Engineer: The target is a VHS domain-containing protein from Phytophthora parasitica: MAEYAQDVAEAEDLVSRATAEYLAGPEWALNIALCDCANAHHAVCDDIVRFLQRRLQSDNPKVALLTLVLTETLVKNGPPAIHSQIGSRLFLNQVAALSDGSLGVDVQNQALLLIRQWADAFKGSELHAFQDVYRQLKMRGVAFPEIENDVPIFTPPSSASKEENYSGSAPMRRTREQQLEKLHADLKVVQEKIKLLRDLHNRGQTGEQLEDVLDFLRQCQPRMNTLIEGGIMGKIDERTLEECLNVCQRYWR

The starting minibinder is: SKKEKKLRREVEETLEMYEENYRGIQKIMEMNPEAREELKEFRDAIKELIEILKEMLEDMDKKES

Predicted structure:
Amino acid sequence: MAEYAQDVAEAEDLVSRATAEYLAGPEWALNIALCDCANAHHAVCDDIVRFLQRRLQSDNPKVALLTLVLTETLVKNGPPAIHSQIGSRLFLNQVAALSDGSLGVDVQNQALLLIRQWADAFKGSELHAFQDVYRQLKMRGVAFPEIENDVPIFTPPSSASKEENYSGSAPMRRTREQQLEKLHADLKVVQEKIKLLRDLHNRGQTGEQLEDVLDFLRQCQPRMNTLIEGGIMGKIDERTLEECLNVCQRYWR
Amino acid sequence: SKKEKKLRREVEETLEMYEENYRGIQKIMEMNPEAREELKEFRDAIKELIEILKEMLEDMDKKES
Repeated sequence: MAEYAQDVAEAEDLVSRATAEYLAGPEWALNIALCDCANAHHAVCDDIVRFLQRRLQSDNPKVALLTLVLTETLVKNGPPAIHSQIGSRLFLNQVAALSDGSLGVDVQNQALLLIRQWADAFKGSELHAFQDVYRQLKMRGVAFPEIENDVPIFTPPSSASKEENYSGSAPMRRTREQQLEKLHADLKVVQEKIKLLRDLHNRGQTGEQLEDVLDFLRQCQPRMNTLIEGGIMGKIDERTLEECLNVCQRYWR
Repeated sequence: SKKEKKLRREVEETLEMYEENYRGIQKIMEMNPEAREELKEFRDAIKELIEILKEMLEDMDKKES
């Protein structure tokens, strides 16, 4: 009872933070954390979907769009209990309502893309509502965007989704080995951009591609402290690490 | 040119940011030898980036002189 109430409160907090209007875009760490919560605590899946429904009622286009991205992430990485709840007529009709354009074309297109994508993904399953809602919109003459490799407005990080535990009842907090694997994967992306910057400089390129690489690397710098902390957690005492990083951040300000 | 001055400023700002990061990593590695292997790749990547940025600024300086 108290454990269930605590899990529900955690799920509500994650949904609220992952769909907050002040976000610049999807916060993939929060989205994956919600998937971890759902996989570890199947009893809260009904509550999670209820929280998603409340966020879909927002008049704010960004909140609606972030909620659609979060829902997509849950369908891909969450437990089957999430599929049953999202695959209800009640929930799917709320998603379909967003396709009326009242919150703008981005929300409209994302909602239609998901309905089509899910109708295809759950074809032949017992979750008939996915097909029924899709057919209902097609019969009304709704024009669906074509599914293209680069059509989704936001792409979930695939490497983060693979770090989910295989049982769905697993834990938790990442182990140091999982944190190191994520750290090295993120470092590889940064190293690829540094190599690109080197190549562009050697070729004397000064155009838009050079400027884009510099912008990426400049925006990555605040995250480098987080990556460093993850890689050395447990190797030095936390107080020493905080003192070193706080000194560096003070000079930035 | 105006575009060249903007690029120079962006490179200078990026360099300053990563030099601060590099100094922080060096202090951590000096204070804790056990962290050296974990931080080595990060330090080396940041050092390479700093070298590239300095070379870009040097080339810009040569063009002005």

Analyst: All structures and changes in binding here are predictions, not measurements.

Engineer: If I28→V + E38→M + L49→Y + I52→F were the only differences from the starting binder, would predicted binding stay the same?

Analyst: No, predicted binding falls sharply, so the start remains the parent sequence. In the binder's second helix, L49 rests against target I194 and L217, and I52 against target L197 and R198. Aromatic rings may crowd these sites, but the variant cannot be placed reliably, and no single edit can be blamed.

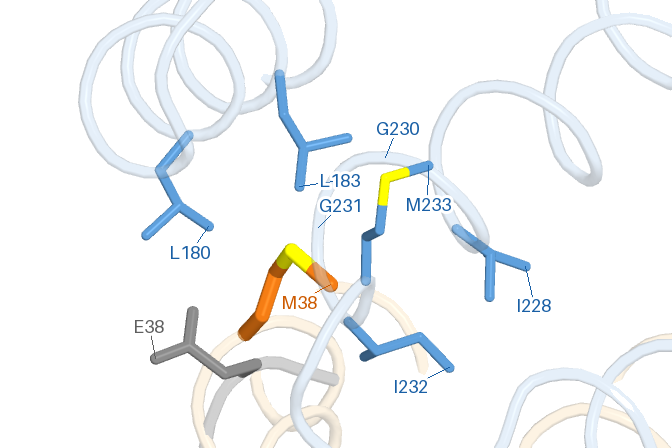
E38→M overlaid on the earlier pose near target L180 and I232, with the old side chain gray, the new one orange and target residues blue. The close-ups each come from a single predicted structure, whose polar contacts are dashed; a bond that most other predictions lack is treated as absent in the text.

Engineer: Would one anticipate a drop in predicted binding from E13→T + E41→D + A45→P + E48→M?

Analyst: No, comparable binding is predicted, and the parent sequence stays. Binder D41 loses a hydrogen bond to target H184, while M48 keeps target I194 but gives up the R198 salt bridge. Binder T13 only grazes the target. P45 meets target Q191, though proline usually strains a helix.

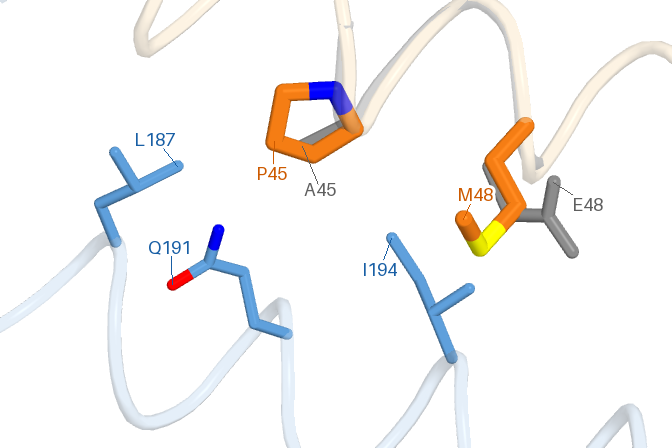
A45→P + E48→M near target L187, Q191 and I194, with the old binder overlaid on the new pose.

Engineer: How would I25→A + E38→M change engagement with the target?

Analyst: Modelled engagement is about the same, so neither is kept. Shortening binder I25 in the first helix removes contact with target I228, while M38 adds target I232. One nonpolar contact may offset the other.

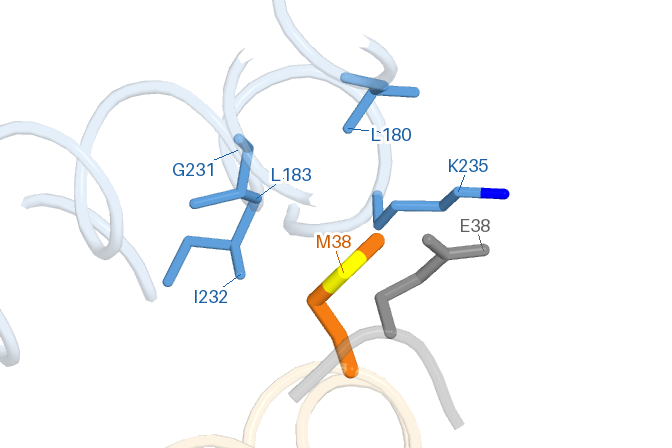
E38→M beside target I232 and K235.

Engineer: If we introduce I52→W + E55→R, should we expect improvement?

Analyst: No, expect a large decline, and both are dropped. There is no reliable bound structure to explain it. In the parent sequence, both positions contact target R198, E55 through a salt bridge. Arginine could repel that residue, and tryptophan may be too bulky beside it.

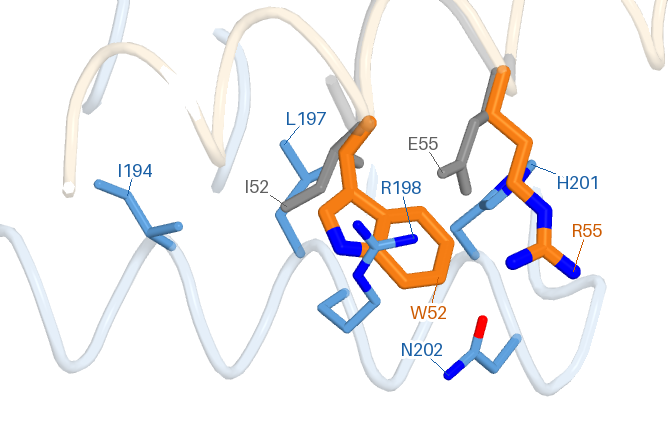
I52→W + E55→R overlaid on the earlier pose near target L197, R198 and H201.

Engineer: What is the expected outcome of E30→A + F42→W?

Analyst: Binding is predicted to improve, and this variant becomes the parent sequence. Binder E30, late in the first helix, has no stable partner, whereas A30 lies against target W28 and I32 and its backbone hydrogen-bonds to target N77. In the second helix, the larger W42 ring keeps target L183, L187 and M224, trading L227 and I228 for D186 and V190. Either edit could improve nonpolar burial, but their effects are not separated.

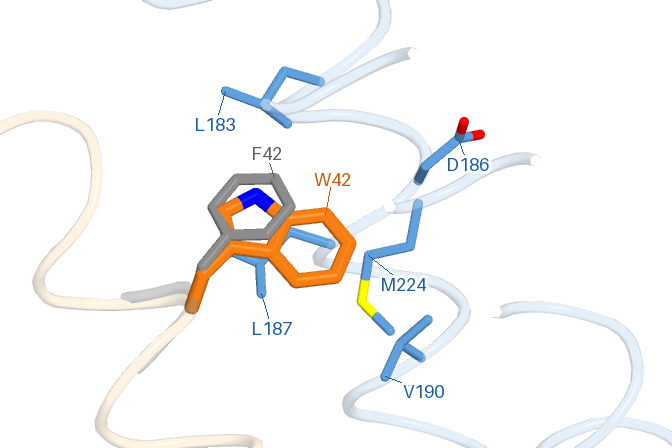
F42→W among target L183, D186, L187, V190 and M224, with the old binder overlaid on the new pose.

Engineer: With only N21→L + A30→F + E38→T + E55→N changed, would modelled binding remain the same?

Analyst: Yes, predicted binding is similar, and the parent sequence stands. Binder L21 settles against target Q221, M224 and N225, and F30 reaches target T73. These gains may balance the salt bridges lost from binder E38 to target R176 and K235, and from binder E55 to target R198.

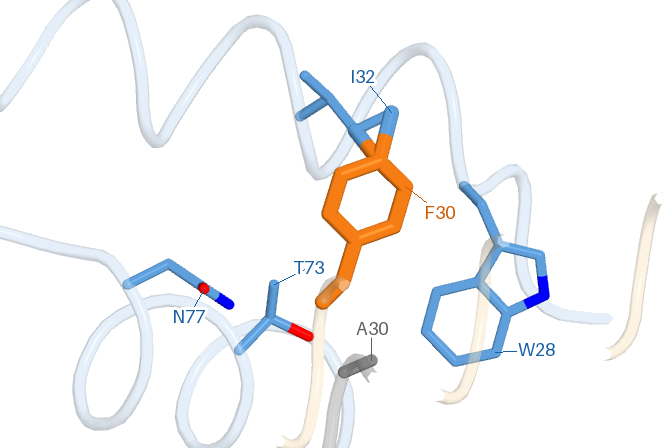
A30→F near target W28, I32 and T73.

Engineer: Is M17→L + N21→L predicted to bind less well?

Analyst: No, comparable binding is expected, so neither carries forward. In the middle of the first helix, L17 covers target R218 and Q221 much as methionine does. Binder L21 again fits more closely than asparagine, but binder E20 loses target Y251, and the added packing brings no clear benefit.

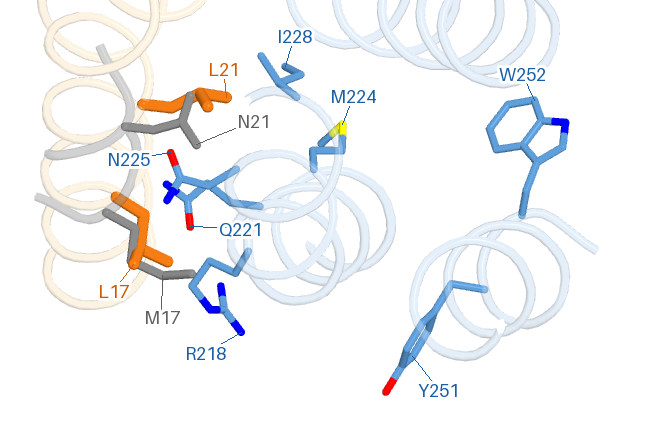
M17→L + N21→L facing target R218, Q221, M224 and N225.

Engineer: What would Q26→I + E41→N do to engagement?

Analyst: Predicted engagement is essentially unchanged, as is the parent sequence. Binder I26 adds nonpolar contact with target W28, and N41 still touches target L187 without a charge. Elsewhere, contacts with target E243, C244 and Y251 disappear, perhaps cancelling any gain.

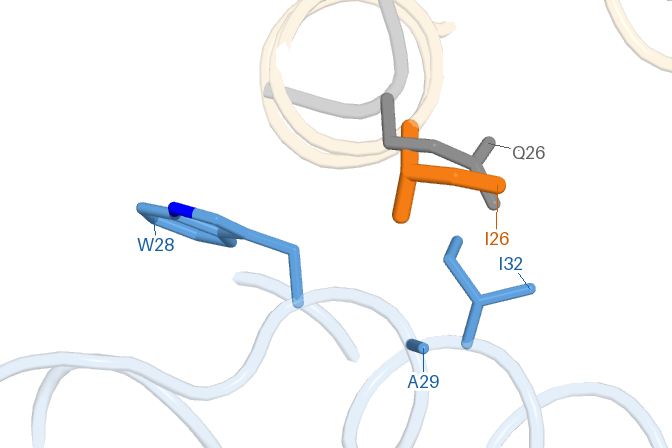
Q26→I beside target W28 and A29.

Engineer: Should we expect K27→A + M31→K to improve the binder?

Analyst: No, expect no meaningful change, and neither is kept. Binder A27 still touches target W28 but cannot form lysine's salt bridge to target E243. At the end of the first helix, K31 gains target W28 and a backbone hydrogen bond with target K76, which may compensate.

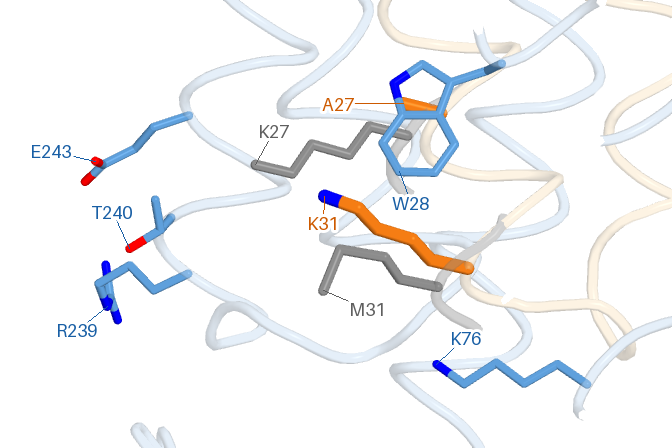
K27→A + M31→K near target W28, K76 and E243.

Engineer: How is E38→S + D59→N expected to compare with the parent sequence?

Analyst: It is likely comparable, and is not adopted. The short binder S38 loses the salt bridges to target R176 and K235, and N59 loses the hydrogen bond to target H201. These polar contacts, toward opposite ends of the second helix, appear dispensable.

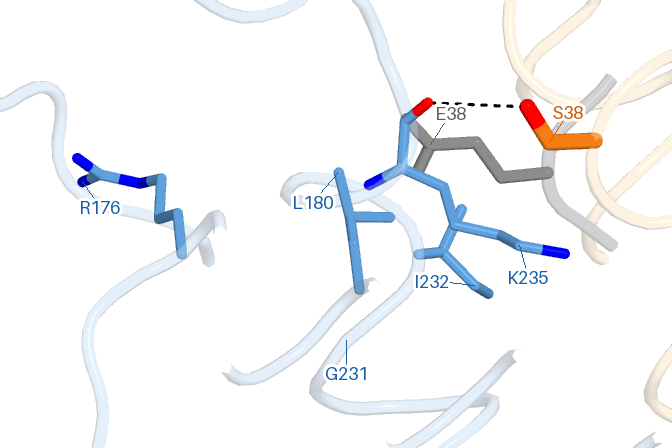
E38→S near target R176, L180 and K235.

Engineer: If L49→I + M56→F were the only differences, would predicted binding hold steady?

Analyst: Yes, computed binding is about level, so the parent sequence stays. Binder I49 preserves the contacts with target I194 and L217, as suits a similarly sized aliphatic residue. Binder F56 extends beyond target H201 and L210 to L197, L200 and T206. The contacts don't explain why that wider coverage brings no gain.

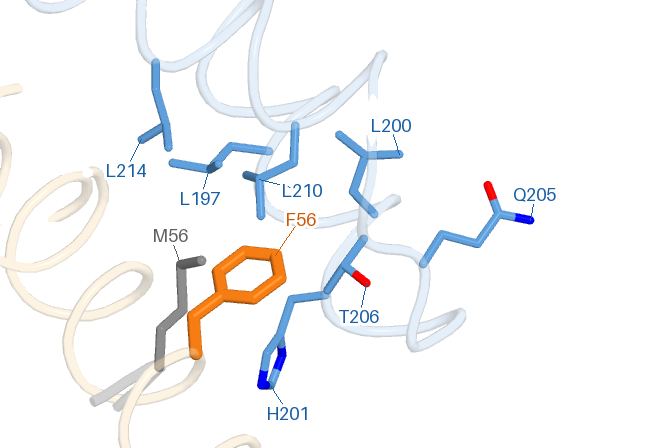
M56→F among target L197, L200, H201, T206 and L210.

Engineer: Would one anticipate a decline in computed binding with A30→E + E38→D?

Analyst: No, similar binding is expected, and the parent sequence is retained. Restoring binder E30 removes its contacts with target W28, I32 and N77, while D38 keeps a salt bridge to target K235 and adds I232. Alanine at 30 therefore seems unnecessary, at least with W42 and D38 present.

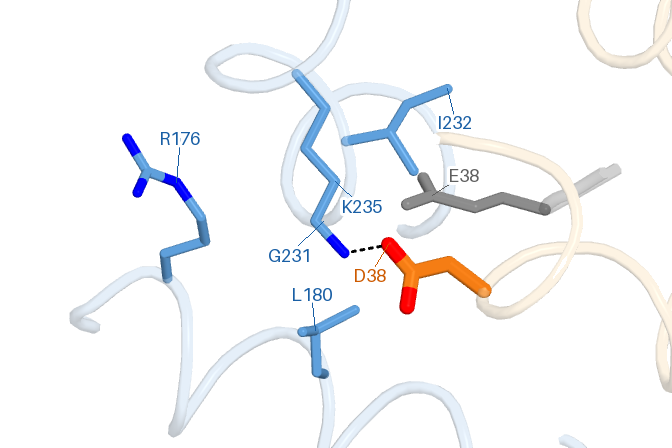
E38→D near target L180, I232 and K235.

Engineer: How would N21→Q + W42→F affect engagement?

Analyst: Modelled engagement hardly moves, and the parent sequence keeps N21 and W42. The smaller ring gives up target L183, D186 and V190 but holds L187 and M224 and adds I228. The longer binder Q21 hydrogen-bonds to target N225 and the Q221 backbone, possibly compensating. Since both reversions come with another edit, the earlier gain cannot be assigned to A30 or W42 alone.

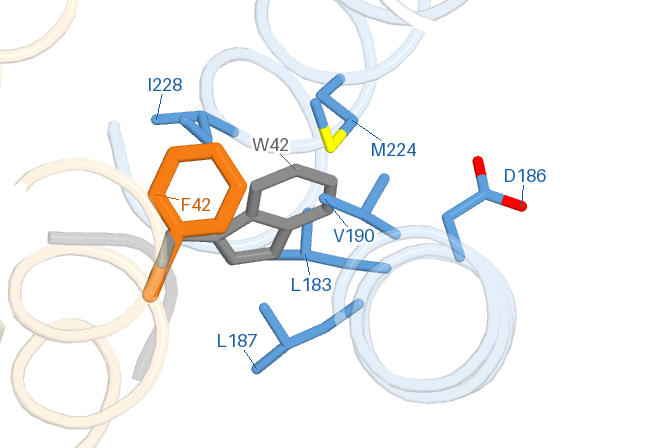
W42→F near target L183, L187, M224 and I228.

Engineer: If we introduce M29→S + I52→E, should the binder improve?

Analyst: No, expect little change, and neither is carried forward. Binder S29 meets target I32. Binder E52 still lies along target L197 and R198, adding a salt bridge to R198 and a hydrogen bond to H201. Position 52 thus accepts a flexible charged chain, suggesting that any trouble with aromatics there comes from bulk or shape.

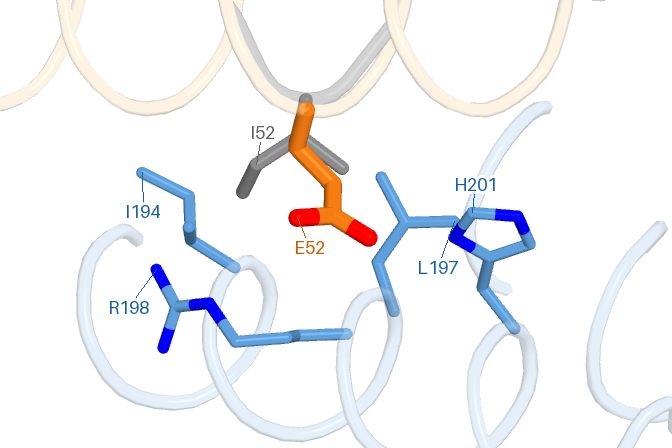
I52→E beside target L197, R198 and H201.

Engineer: What is the prediction for R23→M + Q26→M + I28→V + M31→R?

Analyst: Predicted binding is comparable, so the parent sequence stands. Along the first helix, M23 only brushes the target, M26 spreads over target W28, A29 and I32, and V28 swaps target C244 for E229 and M233. Binder R31 reaches target W28 and K76, as lysine does. With V28 and M38 each tolerated in other combinations, the first variant's decline more plausibly involves Y49 or F52.

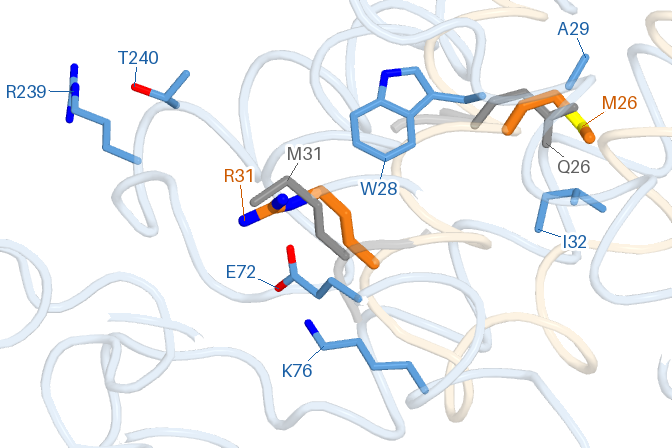
Q26→M + M31→R near target W28, A29, I32 and K76.

Engineer: Would computed binding remain the same with L7→T + M17→S + K27→S + E38→Y?

Analyst: Yes, it is predicted to stay about the same, and the edits are set aside. The smaller first-helix residues lose packing against target L210, R218 and W28, respectively. Binder Y38 lies against target L180 and I232 without glutamate's salt bridges. The contacts leave it unclear why these losses cost so little.

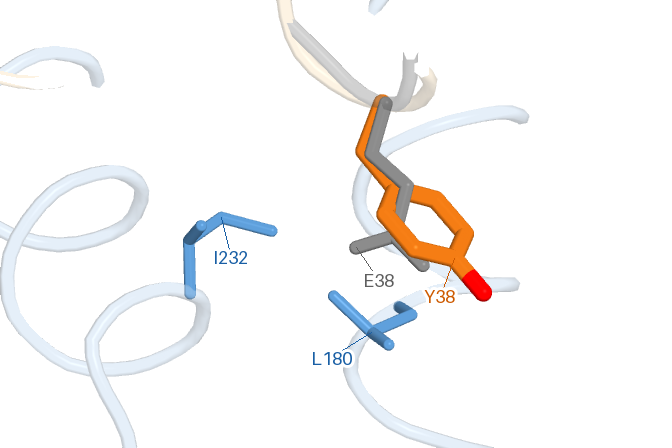
E38→Y beside target L180 and I232, with the old binder overlaid on the new pose.

Engineer: Is E10→Q + K27→R + E37→K + E41→G predicted to bind less well?

Analyst: No, better binding is predicted, and this becomes the parent sequence. In the first helix, E10 forms a salt bridge with target R218 but sits near the negative target D215. Neutral Q10 gives up that bridge, hydrogen-bonds to D215 and touches target E211. Binder R27 keeps target W28 but loses E243, K37 has no stable partner, and G41 only skims the surface. Binder W42 also gains a hydrogen bond to the target L183 backbone. Relief of charge repulsion is a plausible cause, though no edit is isolated.

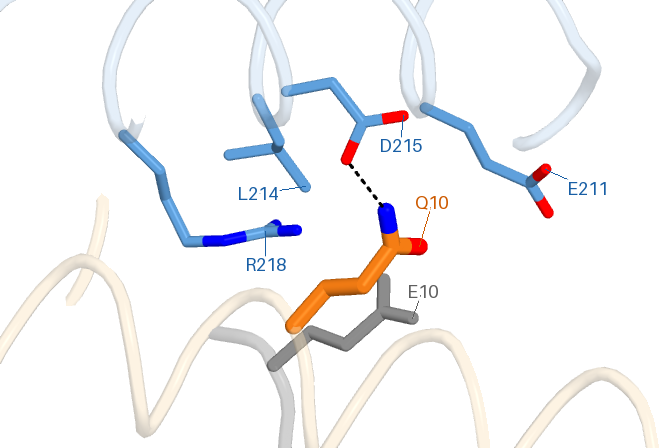
E10→Q near target E211, D215 and R218.

Engineer: How would Y22→L + A45→I change engagement?

Analyst: It weakens predicted engagement, so both are dropped. Binder L22 loses tyrosine's faint contact with target A29, while I45 presses on target L187 and Q191. Binder W42 loses its hydrogen bond to target L183, and binder I46 loses target M224. The branched side chain may nudge the second helix out of place, although losing Y22 could also matter.

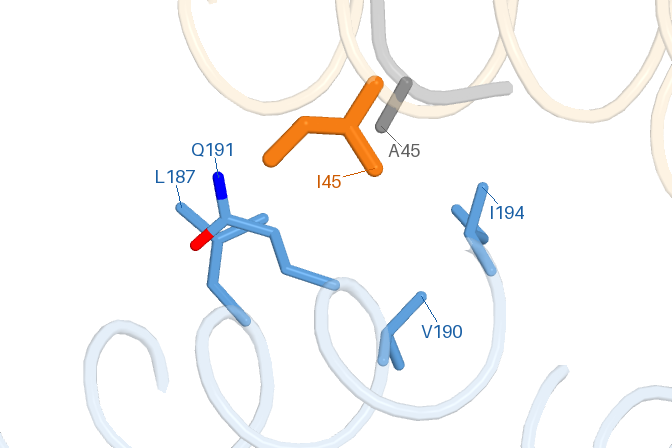
A45→I facing target L187, V190, Q191 and I194.

Engineer: Which design is best overall?

Analyst: The best predicted binder carries E10→Q + K27→R + E30→A + E37→K + E41→G + F42→W, and its interface is confidently modelled: SKKEKKLRRQVEETLEMYEENYRGIQRIMAMNPEARKELKGWRDAIKELIEILKEMLEDMDKKES

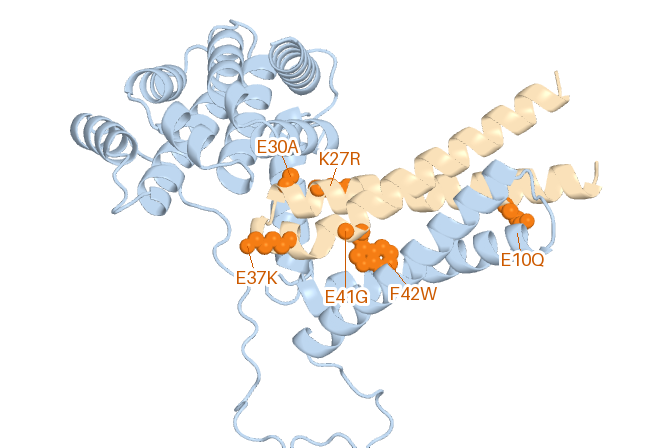
The final complex, with the target pale blue, the binder pale orange and side chains that differ from the start as orange spheres.

Engineer: What does this target want from a binder?

Analyst: The predictions favor a largely nonpolar face on the second helix. That means an aromatic at 42 against target L187 and M224, leucine or isoleucine at 49 against target I194 and L217, and methionine or phenylalanine at 56 by target H201 and L210. Position 52 takes isoleucine or glutamate beside target R198. Binder Y18, L39 and I46 also line the interface, though they are never varied.

On the first helix, the favored combinations place a neutral hydrogen-bonding residue at 10 near target E211 and D215, and alanine at 30 against target W28 and I32. Binder position 38 accepts many side chains, and extra contacts often bring no gain.

The predictions disfavor combinations with aromatics at 49 or 52, arginine at 55 near target R198, or isoleucine at 45 with leucine at 22. Each of these cautions rests on edits made together.